# Mutations in a minibinder against an AraC-type domain

The target was an AraC-type arabinose-binding/dimerisation domain-containing protein from Lachnospiraceae.

Target sequence: MNYKSVHLNEVLTIDEIFSVHYFEYMSDFSFPGESHDFWEFLCVDKGEVNVFADELFHSLKKGDVIFHKPNEFHNVKSNGMIAPNLVVISFACNSPAMSFFEKKVLQISEPERILLAQIIQEAGHVFSGRLDDPYQEQLIRADSPRFAGEQLIKIYLQQFLIQMIRHYMVHAAPLAPPPN

Starting minibinder: VYADDLDDDDVTRLFKRALREQGIDPDDFRIELFRSPNGRHYVLYALDRNSNDIVYAAFFNRGPGRFVFQDRHTGRTAVAEIDGDIDDAEFRRV

This is the structural model for those sequences.
């Protein structure tokens, strides 16, 4: 028997990440905003925040996810009442499929929440330092990594993105809040 | 004053003007301004003095000179393009 292989194509590839954060902020927290030449997303795990994505203003609550495309201005402001917990992950990705995430607020489901939790847990083992330092400009590898921890972060992050897209494309109906 | 020359006080004045053009007295609110580190972007908030809710918000992009005002209650927006004297800026509902 002469077995023949099939090459598995990749639609979304992430080889670089810039930050992995889990923030626990006060109800009066405000970040003035920034832009950078890579992707970022913010997911609300607890509480509520207000964000600008360029000129678009959004109020986000538990389960909401927003993606910021490269060079998009983005900020975060607590609503003055409910202290937020946020997952914030930034990464490079040139895949054309990433255009799906532009100008949308999406809702995370339980499988995707579990993936984010796994990314945060692996990052705590793979990288040294605090996951809640917003001024850290570089992830530093830990001294004694578990087997394939960086690869797991890559796998989980790619799976998260793919599952988010598949969830919304399968239904073929309006899913997002109305545009501004 | 032109978009490249606007300082924080000028941008605040634009926001207060946008409020007045909607029939809103800026003195009824606490006004907050935030500027990005590179100075290209501003965000402004008008907060209810009692609840601290954001009632109005604005975004200014210095590059194109684009100022976007938003009423959070109605969801309505108004836009001004700043390519000359800010006193001549016109806000248009979008």
């Amino acid at each position: 028997m002469n077995y023949k292989s099939v090459h598995l194509n990749e639609v979304l590839t992430i080889d670089e990440i810039f930050s992995v954060h889990y923030f626990e902020y006060m109800s009066d927290f405000s970040f003035p905003g920034e832009s950078h030449d890579f992707w970022e997303f913010l997911c609300v795990d607890k509480g509520e925040v207000n964000v600008f994505a360029d000129e678009l203003f959004h109020s986000l609550k538990k389960g909401d996810v927003i993606f910021h495309k490269p060079n998009e201005f983005h900020n975060v402001k607590s609503n003055g009442m409910i202290a937020p917990n946020l997952v914030v992950i930034s990464f490079a990705c040139n895949s054309p499929a990433m255009s799906f995430f532009e100008k949308k607020v999406l809702q995370i489901s339980e499988p995707e929440r579990i993936l984010l939790a796994q990314i945060i847990q692996e990052a705590g083992h793979v990288f040294s330092g605090r996951l809640d330092d917003p001024y850290q400009e570089q992830l530093i590898r830990a001294d004694s990594p578990r087997f394939a921890g960086e690869q797991l972060i890559k796998i989980y992050l790619q799976q998260f993105l793919i599952q988010m897209i598949r969830h919304y494309m399968v239904h073929a109906a309006p899913l997002a809040p109305p545009p501004n | 004053v032109y978009a490249d020359d606007l300082d924080d006080d000028d941008v605040t004045r634009l926001f207060k003007r946008a409020l007045r053009e909607q029939g809103i007295d800026p003195d009824d609110f606490r006004i907050e301004l935030f500027r990005s580190p590179n100075g290209r972007h501003y965000v402004l908030y008008a907060l209810d003095r009692n609840s601290n809710d954001i009632v109005y918000a604005a975004f200014f992009n210095r590059g194109p000179g684009r100022f976007v005002f938003q009423d959070r209650h109605t969801g309505r927006t108004a836009v001004a393009e700043i390519d000359g004297d800010i006193d001549d800026a016109e806000f248009r509902r979008v």

Every structure and effect described here was computed, by predicting the complex and rating its interface, and none was measured.

## p.Glu32Met, p.Phe34Leu and p.Arg66Glu

In the starting binder, Glu32 and Arg66 formed salt bridges with target Lys77 and Glu55, respectively, while Phe34 lay against target Ser30 and Pro32. Replacing all three was predicted to destabilize the complex severely, so the starting design remained the parent sequence. No reliable binding arrangement emerged. Plausibly, both charge pairs were lost and the new Glu66 repelled target Glu55.

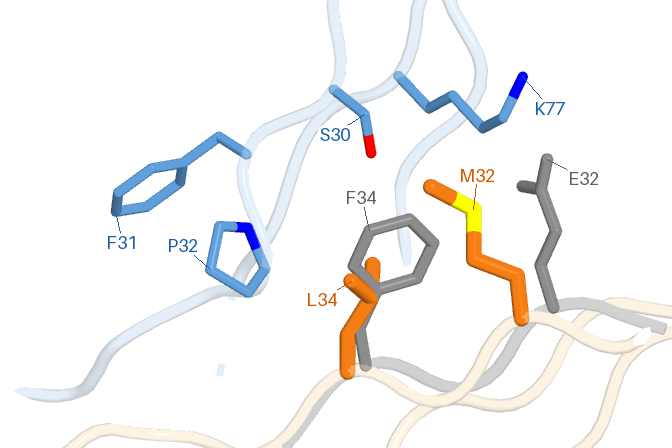
Binder p.Phe34Leu and p.Glu32Met beside target Ser30, Phe31, Pro32 and Lys77, with old side chains gray, new ones orange and target residues blue. Throughout, dashed lines are the polar contacts of just the one model drawn; the text counts only contacts that most of the models share.

## p.Phe59Leu

Phe59, on the binder's third strand, contacted target Phe52, Asp54, Glu55 and Phe73. Leucine was predicted to be advantageous and entered the parent sequence. It kept all of these partners except Asp54. Elsewhere, binder Arg66 settled against target Glu55, and binder Tyr45 lost target Phe52. A smaller hydrophobic side chain may have fitted more comfortably beside the target's aromatic rings.

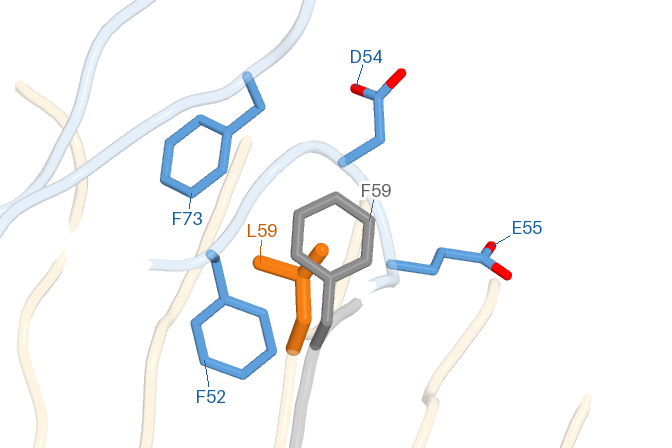
Binder p.Phe59Leu with target Phe52, Asp54, Glu55 and Phe73.

## p.Ser36Thr and p.Arg72Lys

Both mutations fell in binder loops. Ser36 grazed target Pro32, Gly33 and Phe73, while Arg72 rested on target Phe57 and hydrogen-bonded to Ser59. The pair was predicted to stabilize the complex and was carried forward.

Thr36 packed firmly where serine had only brushed, and Lys72 kept the Phe57 contact without the hydrogen bond. Binder Asn52 gained target Gly80, while Leu59 lost target Glu55. Threonine's extra methyl group may have filled a gap, although neither mutation was tested alone.

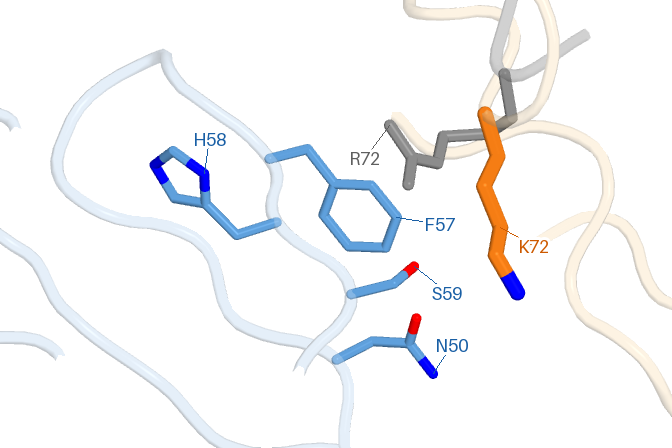
Binder p.Arg72Lys near target Asn50, Phe57, His58 and Ser59.

## p.Ser51Thr and p.Arg76Asp

Binder loop residue Ser51 brushed target Met81, and Arg76, on the fifth strand, had no lasting target contact. The variant was predicted to be tolerated, without a gain, and was not adopted. Thr51 remained marginal and Asp76 found no partner, which probably explained why even a charge reversal mattered little.

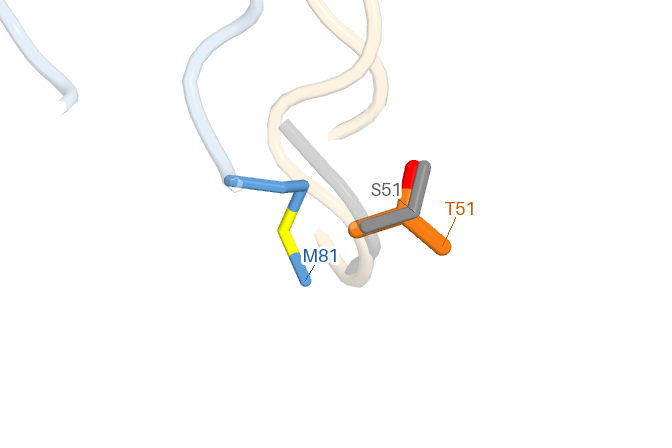
Binder p.Ser51Thr beside target Met81.

## p.Ile54Met and p.Arg66Ile

Ile54, in a binder loop, nestled against target Asn50, Phe57 and Lys77, while fourth-strand Arg66 paired with target Glu55. These mutations were predicted to be severely damaging and were discarded. The binder could not be placed with confidence. Isoleucine could not have kept the salt bridge, and flexible methionine may have replaced a branched side chain poorly, but their effects were not separable.

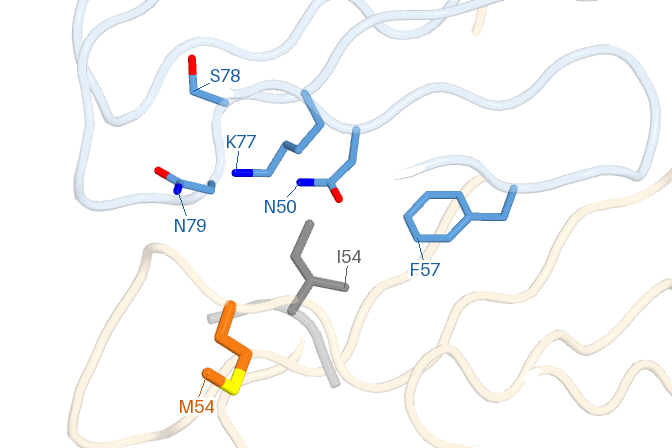
Binder p.Ile54Met, overlaid on the earlier design's pose, near target Asn50, Phe57 and Lys77.

## p.Phe34Tyr, p.Asn52Asp and p.Arg66Ser

Binder Phe34, on the first strand, contacted target Ser30 and Pro32; loop residue Asn52 met target Gly80; and Arg66 bridged to target Glu55. Strong destabilization was predicted, and the parent sequence stood. Tyr34 additionally reached target Lys77, but Asp52 only skimmed target Asn79 and Gly80, and Ser66 scarcely reached Glu55. The lost salt bridge was one likely contributor.

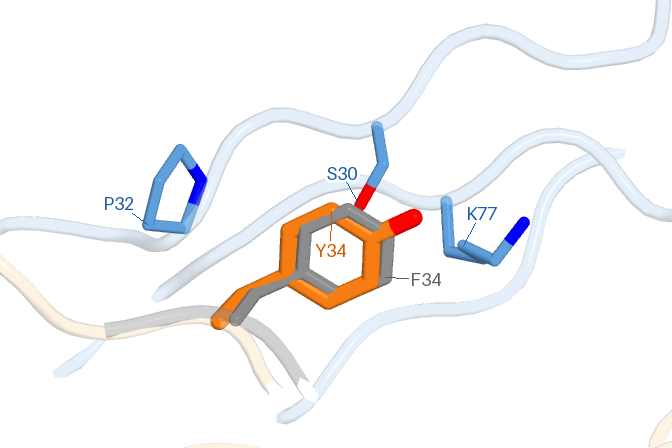
Binder p.Phe34Tyr with target Ser30, Pro32 and Lys77.

## p.Phe34Tyr and p.Leu59Gln

This variant altered binder Phe34, next to target Ser30 and Pro32, together with Leu59, which lay against target Phe52 and Phe73. It was predicted to be damaging and was set aside. Tyr34 again reached target Lys77. Gln59 contacted target Phe52 and Glu55 and hydrogen-bonded to the Asp54 backbone, but lost Phe73. The new bond may not have repaid the lost hydrophobic contact, although the tyrosine could also have been responsible.

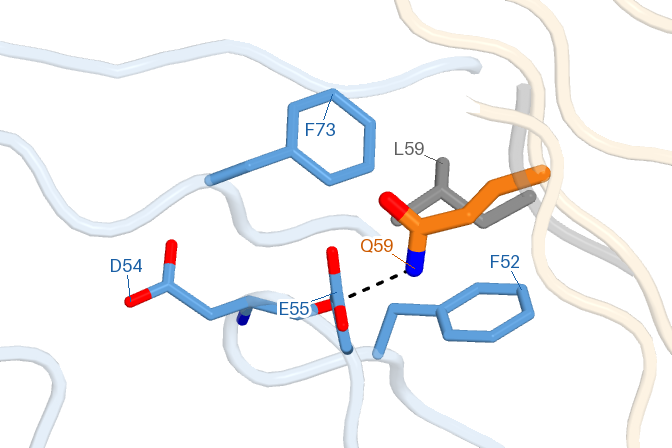
Binder p.Leu59Gln among target Phe52, Asp54, Glu55 and Phe73.

## p.Asn61Arg

Asn61, on the binder's third strand, had no persistent partner on the target. Arginine was predicted to be neutral and was not retained. It made only glancing contact with target Glu55, which binder Leu59 also regained. The opposite charges formed no salt bridge, perhaps explaining the lack of benefit.

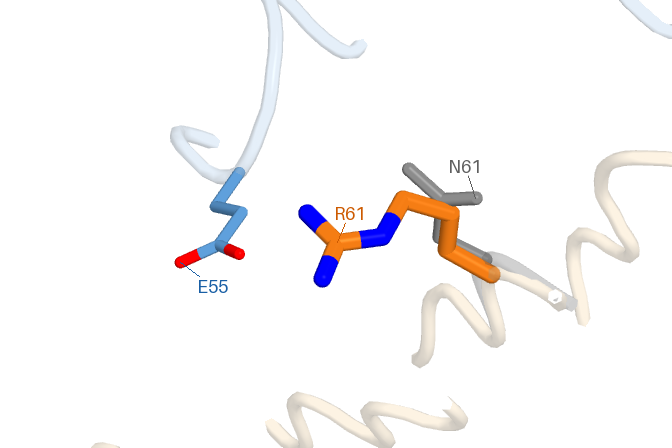
Binder p.Asn61Arg near target Glu55.

## p.Glu32Val, p.Thr36Gln and p.Asp53Tyr

Binder Glu32, on the first strand, paired with target Lys77. In the loops, Thr36 fitted against target Pro32, Gly33 and Phe73, and Asp53 grazed target Asn79. The combination was predicted to destabilize the complex greatly and was rejected. No dependable arrangement was obtained, so new contacts were unknown. Removal of the salt bridge and crowding by larger loop residues were both possible causes.

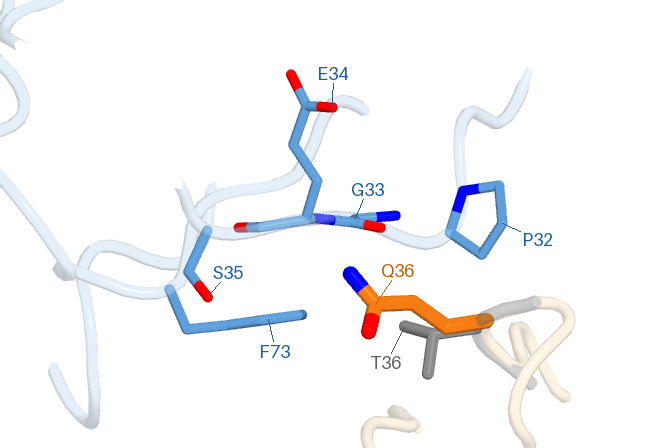
Binder p.Thr36Gln, superimposed on the earlier design's pose, near target Pro32, Gly33 and Phe73.

## p.Arg92Glu

Arg92, in a loop near the binder's C terminus, did not consistently touch the target. Reversing its charge was predicted to leave stability essentially unchanged, and the parent sequence was kept. Glu92 was equally unengaged, suggesting that charge here had little bearing on recognition.

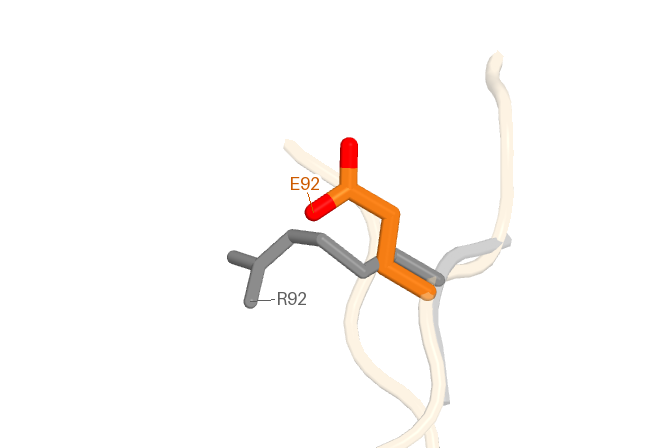
Binder p.Arg92Glu, with no target residue close enough to be drawn.

## p.Glu32Ser and p.Asn52Asp

Binder Glu32 supplied the salt bridge to target Lys77, and Asn52 leaned on target Gly80. Mutating both was predicted to be damaging, and neither change was kept. Ser32 had no sustained target contact, while Asp52 only brushed Gly80. The missing charge pair offered a likely explanation, though the weakened loop contact could have contributed.

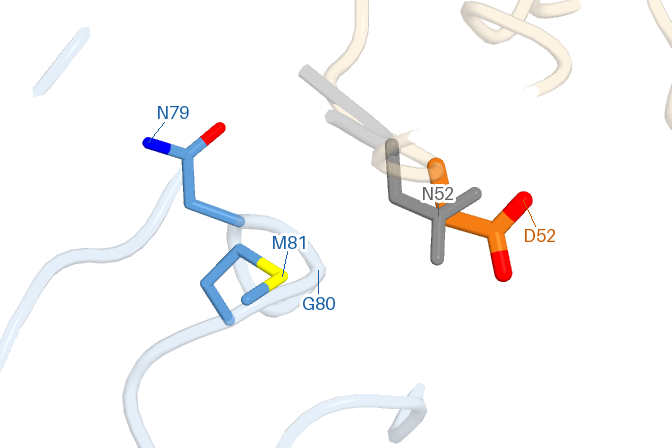
Binder p.Asn52Asp beside target Asn79, Gly80 and Met81.

## p.Val43Ile and p.Ser51Ile

Val43, on the binder's second strand, sat against target Phe52 and Phe73, whereas Ser51 scarcely reached target Met81. The two isoleucines were predicted to be highly damaging and were dropped. The variant had no trustworthy placement on the target. An extra carbon at position 43 may have crowded the aromatic rings, but harm from the hydrophobic loop mutation could not be excluded.

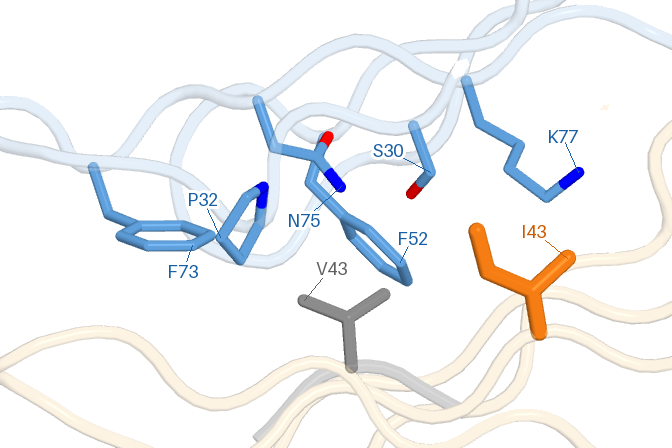
Binder p.Val43Ile, overlaid on the earlier design's pose, near target Pro32, Phe52, Phe73 and Asn75.

## p.Arg35Lys

Arg35, on the binder's first strand, lightly touched target Pro32. Lysine was predicted to be tolerated, and the parent sequence stayed as it was. The same faint contact persisted, as might be expected when a peripheral residue keeps its charge.

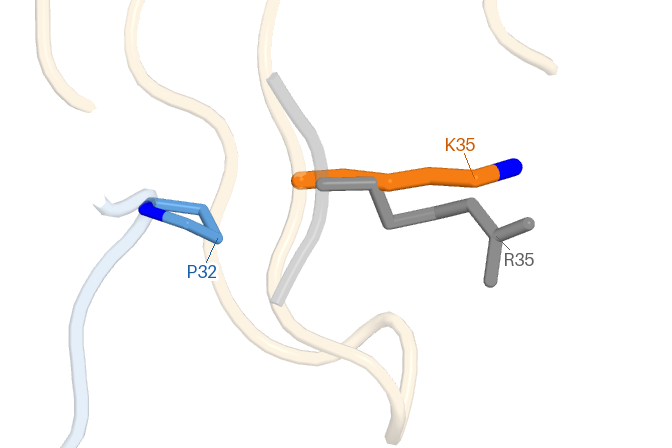
Binder p.Arg35Lys next to target Pro32.

## p.Ala57Pro

Ala57, on the binder's third strand, contacted target Phe52 and Phe57. Proline was predicted neither to stabilize nor to destabilize the complex appreciably, and was not adopted. It kept both contacts, while binder Leu59 gained target Glu55 and Asn52 lost target Gly80. Although proline often disrupts strands, its compact nonpolar ring apparently suited this site.

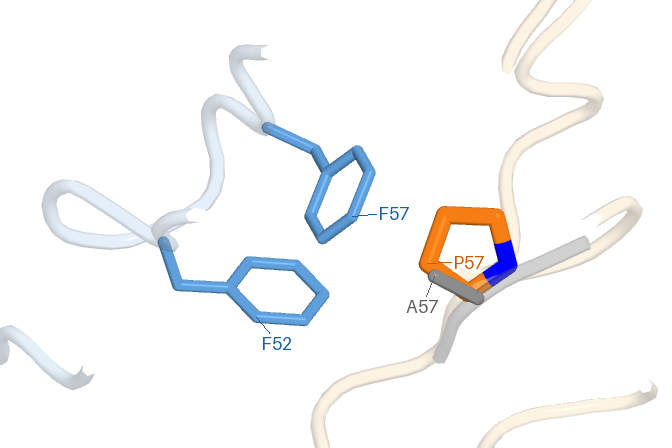
Binder p.Ala57Pro with target Phe52 and Phe57.

## p.Ser51Thr and p.Ala57Asn

Binder Ser51 skimmed target Met81, and Ala57 faced target Phe52 and Phe57. This variant was predicted to destabilize the complex markedly and was discarded. Both new residues kept those contacts. Binder Tyr45 gained target Phe52, Leu59 gained target Glu55, and Asn52 lost target Gly80, so the contacts alone did not explain the result. Because p.Ser51Thr had been tolerated earlier, the likelier cause was the polar amide of Asn57 against aromatic rings.

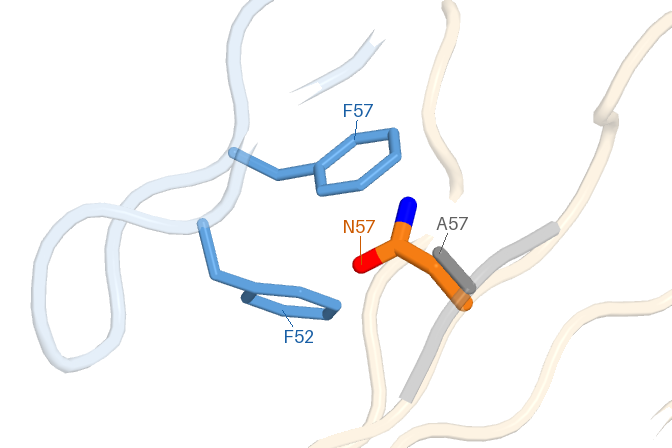
Binder p.Ala57Asn with target Phe52 and Phe57.

## p.Asn52Ser and p.Lys72Thr

In the binder's loops, Asn52 contacted target Gly80 and Lys72 contacted target Phe57. Their replacement was predicted to be tolerated but was not carried forward. Ser52 only grazed target Asn79, while Thr72 retained Phe57. Binder Leu59 reached target Glu55, and binder Gln70 hydrogen-bonded to that residue's backbone. Small gains and losses may have balanced.

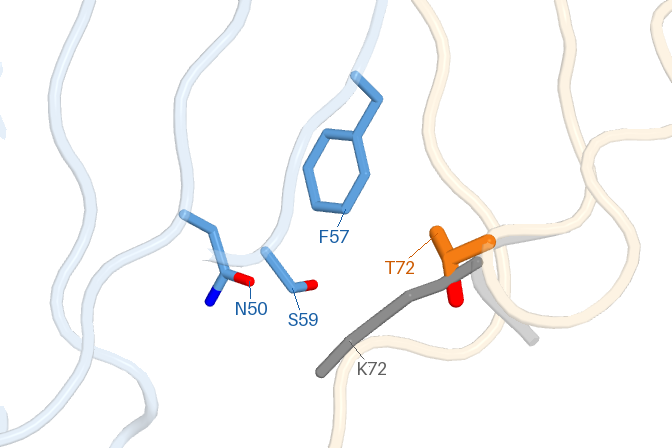
Binder p.Lys72Thr near target Asn50, Phe57 and Ser59.

## p.Asp4Glu, p.Val43Ser and p.Thr77Arg

Binder Asp4, in a loop, and Thr77, on the fifth strand, lacked stable target contacts, while Val43 touched target Phe52 and Phe73. Together the mutations were predicted to be advantageous, and the variant became the parent sequence.

Glu4 remained unengaged, Ser43 kept only Phe52, and binder Arg77 hydrogen-bonded to the backbone of target Glu55. Arginine's reach may have added an anchor, and the smaller serine may have eased crowding, but no variant isolated either effect.

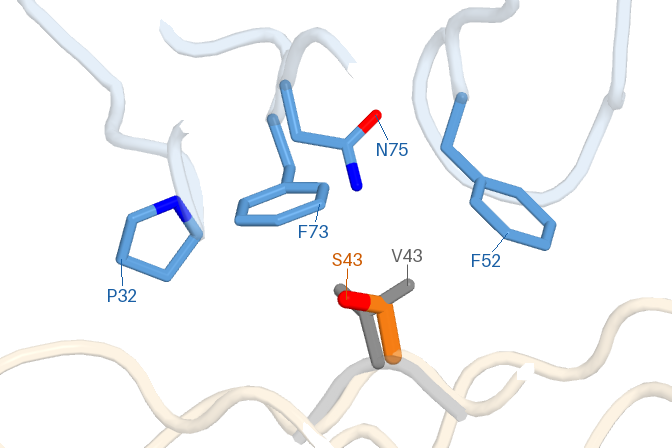
Binder p.Val43Ser among target Pro32, Phe52, Phe73 and Asn75.

## p.Asp53Glu, p.Leu59Ala and p.Gln70Ser

Binder Asp53 brushed target Asn79 and Met81, Leu59 contacted target Phe52 and Phe73, and fourth-strand Gln70 hydrogen-bonded to the backbone of target Phe57. The variant was predicted to be severely damaging and was rejected.

Glu53 had no lasting contact, Ala59 exchanged Phe73 for target Glu55, and Ser70 touched Phe57 without the hydrogen bond. Binder Phe34, Tyr45 and Asn52 lost target Lys77, Phe57 and Gly80, respectively. New contacts from binder Asn61 to target Glu55 and from Arg77 to target Leu56 apparently did not compensate. The shortened side chains may have let the binder shift.

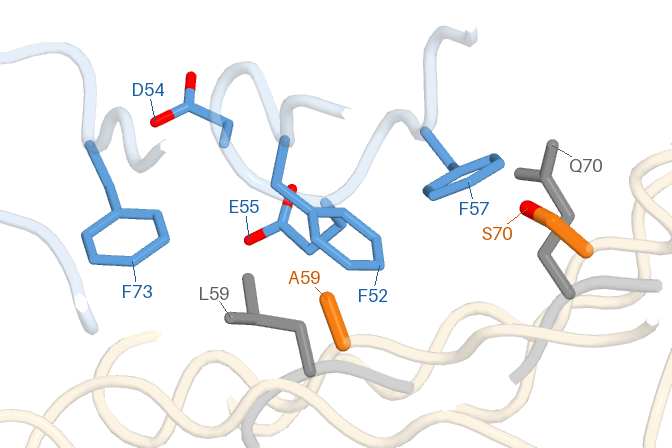
Binder p.Leu59Ala and p.Gln70Ser with target Phe52, Glu55, Phe57 and Phe73.

## The final design

The best design combined p.Asp4Glu, p.Ser36Thr, p.Val43Ser, p.Phe59Leu, p.Arg72Lys and p.Thr77Arg. Together they were predicted to stabilize the complex greatly relative to the start, with a confidently modelled interface.

Final sequence: VYAEDLDDDDVTRLFKRALREQGIDPDDFRIELFRTPNGRHYSLYALDRNSNDIVYAALFNRGPGRFVFQDKHTGRRAVAEIDGDIDDAEFRRV

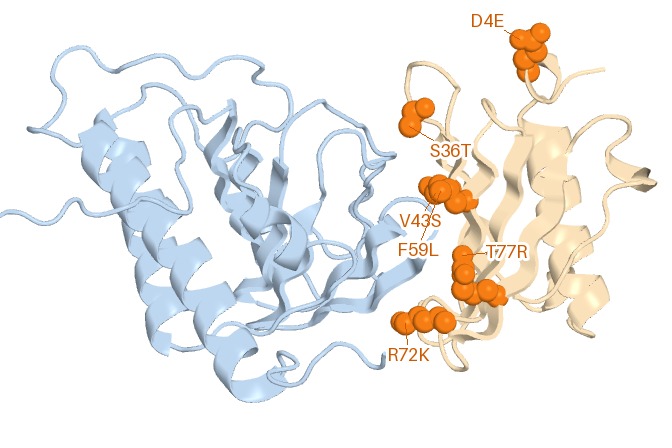
The final complex, with the target pale blue, the binder pale orange and side chains differing from the start as orange spheres.

## What the target asked of a binder

The predictions favored covering target Phe52, Phe57 and Phe73 with side chains of well-matched size. On the binder, these included leucine at 59, compact nonpolar alanine or proline at 57, threonine at 36 and a small residue at 43. Binder Phe34, His41, Tyr45, Ile54 and Lys72 extended the contact surface, with Tyr45 also hydrogen-bonding to target Asn75.

Around this patch, the favored designs kept salt bridges from binder Glu32 to target Lys77 and from binder Arg66 to target Glu55. In the final design, the long polar side chains of binder Gln70 and Arg77 also reached the target backbone.

The predictions argued against removing either salt bridge, placing asparagine at 57, using glutamine or alanine at 59, or enlarging 36 to glutamine or 43 to isoleucine, although all of this evidence came from combined mutations. Single changes at peripheral binder positions 35, 61 and 92 made little predicted difference.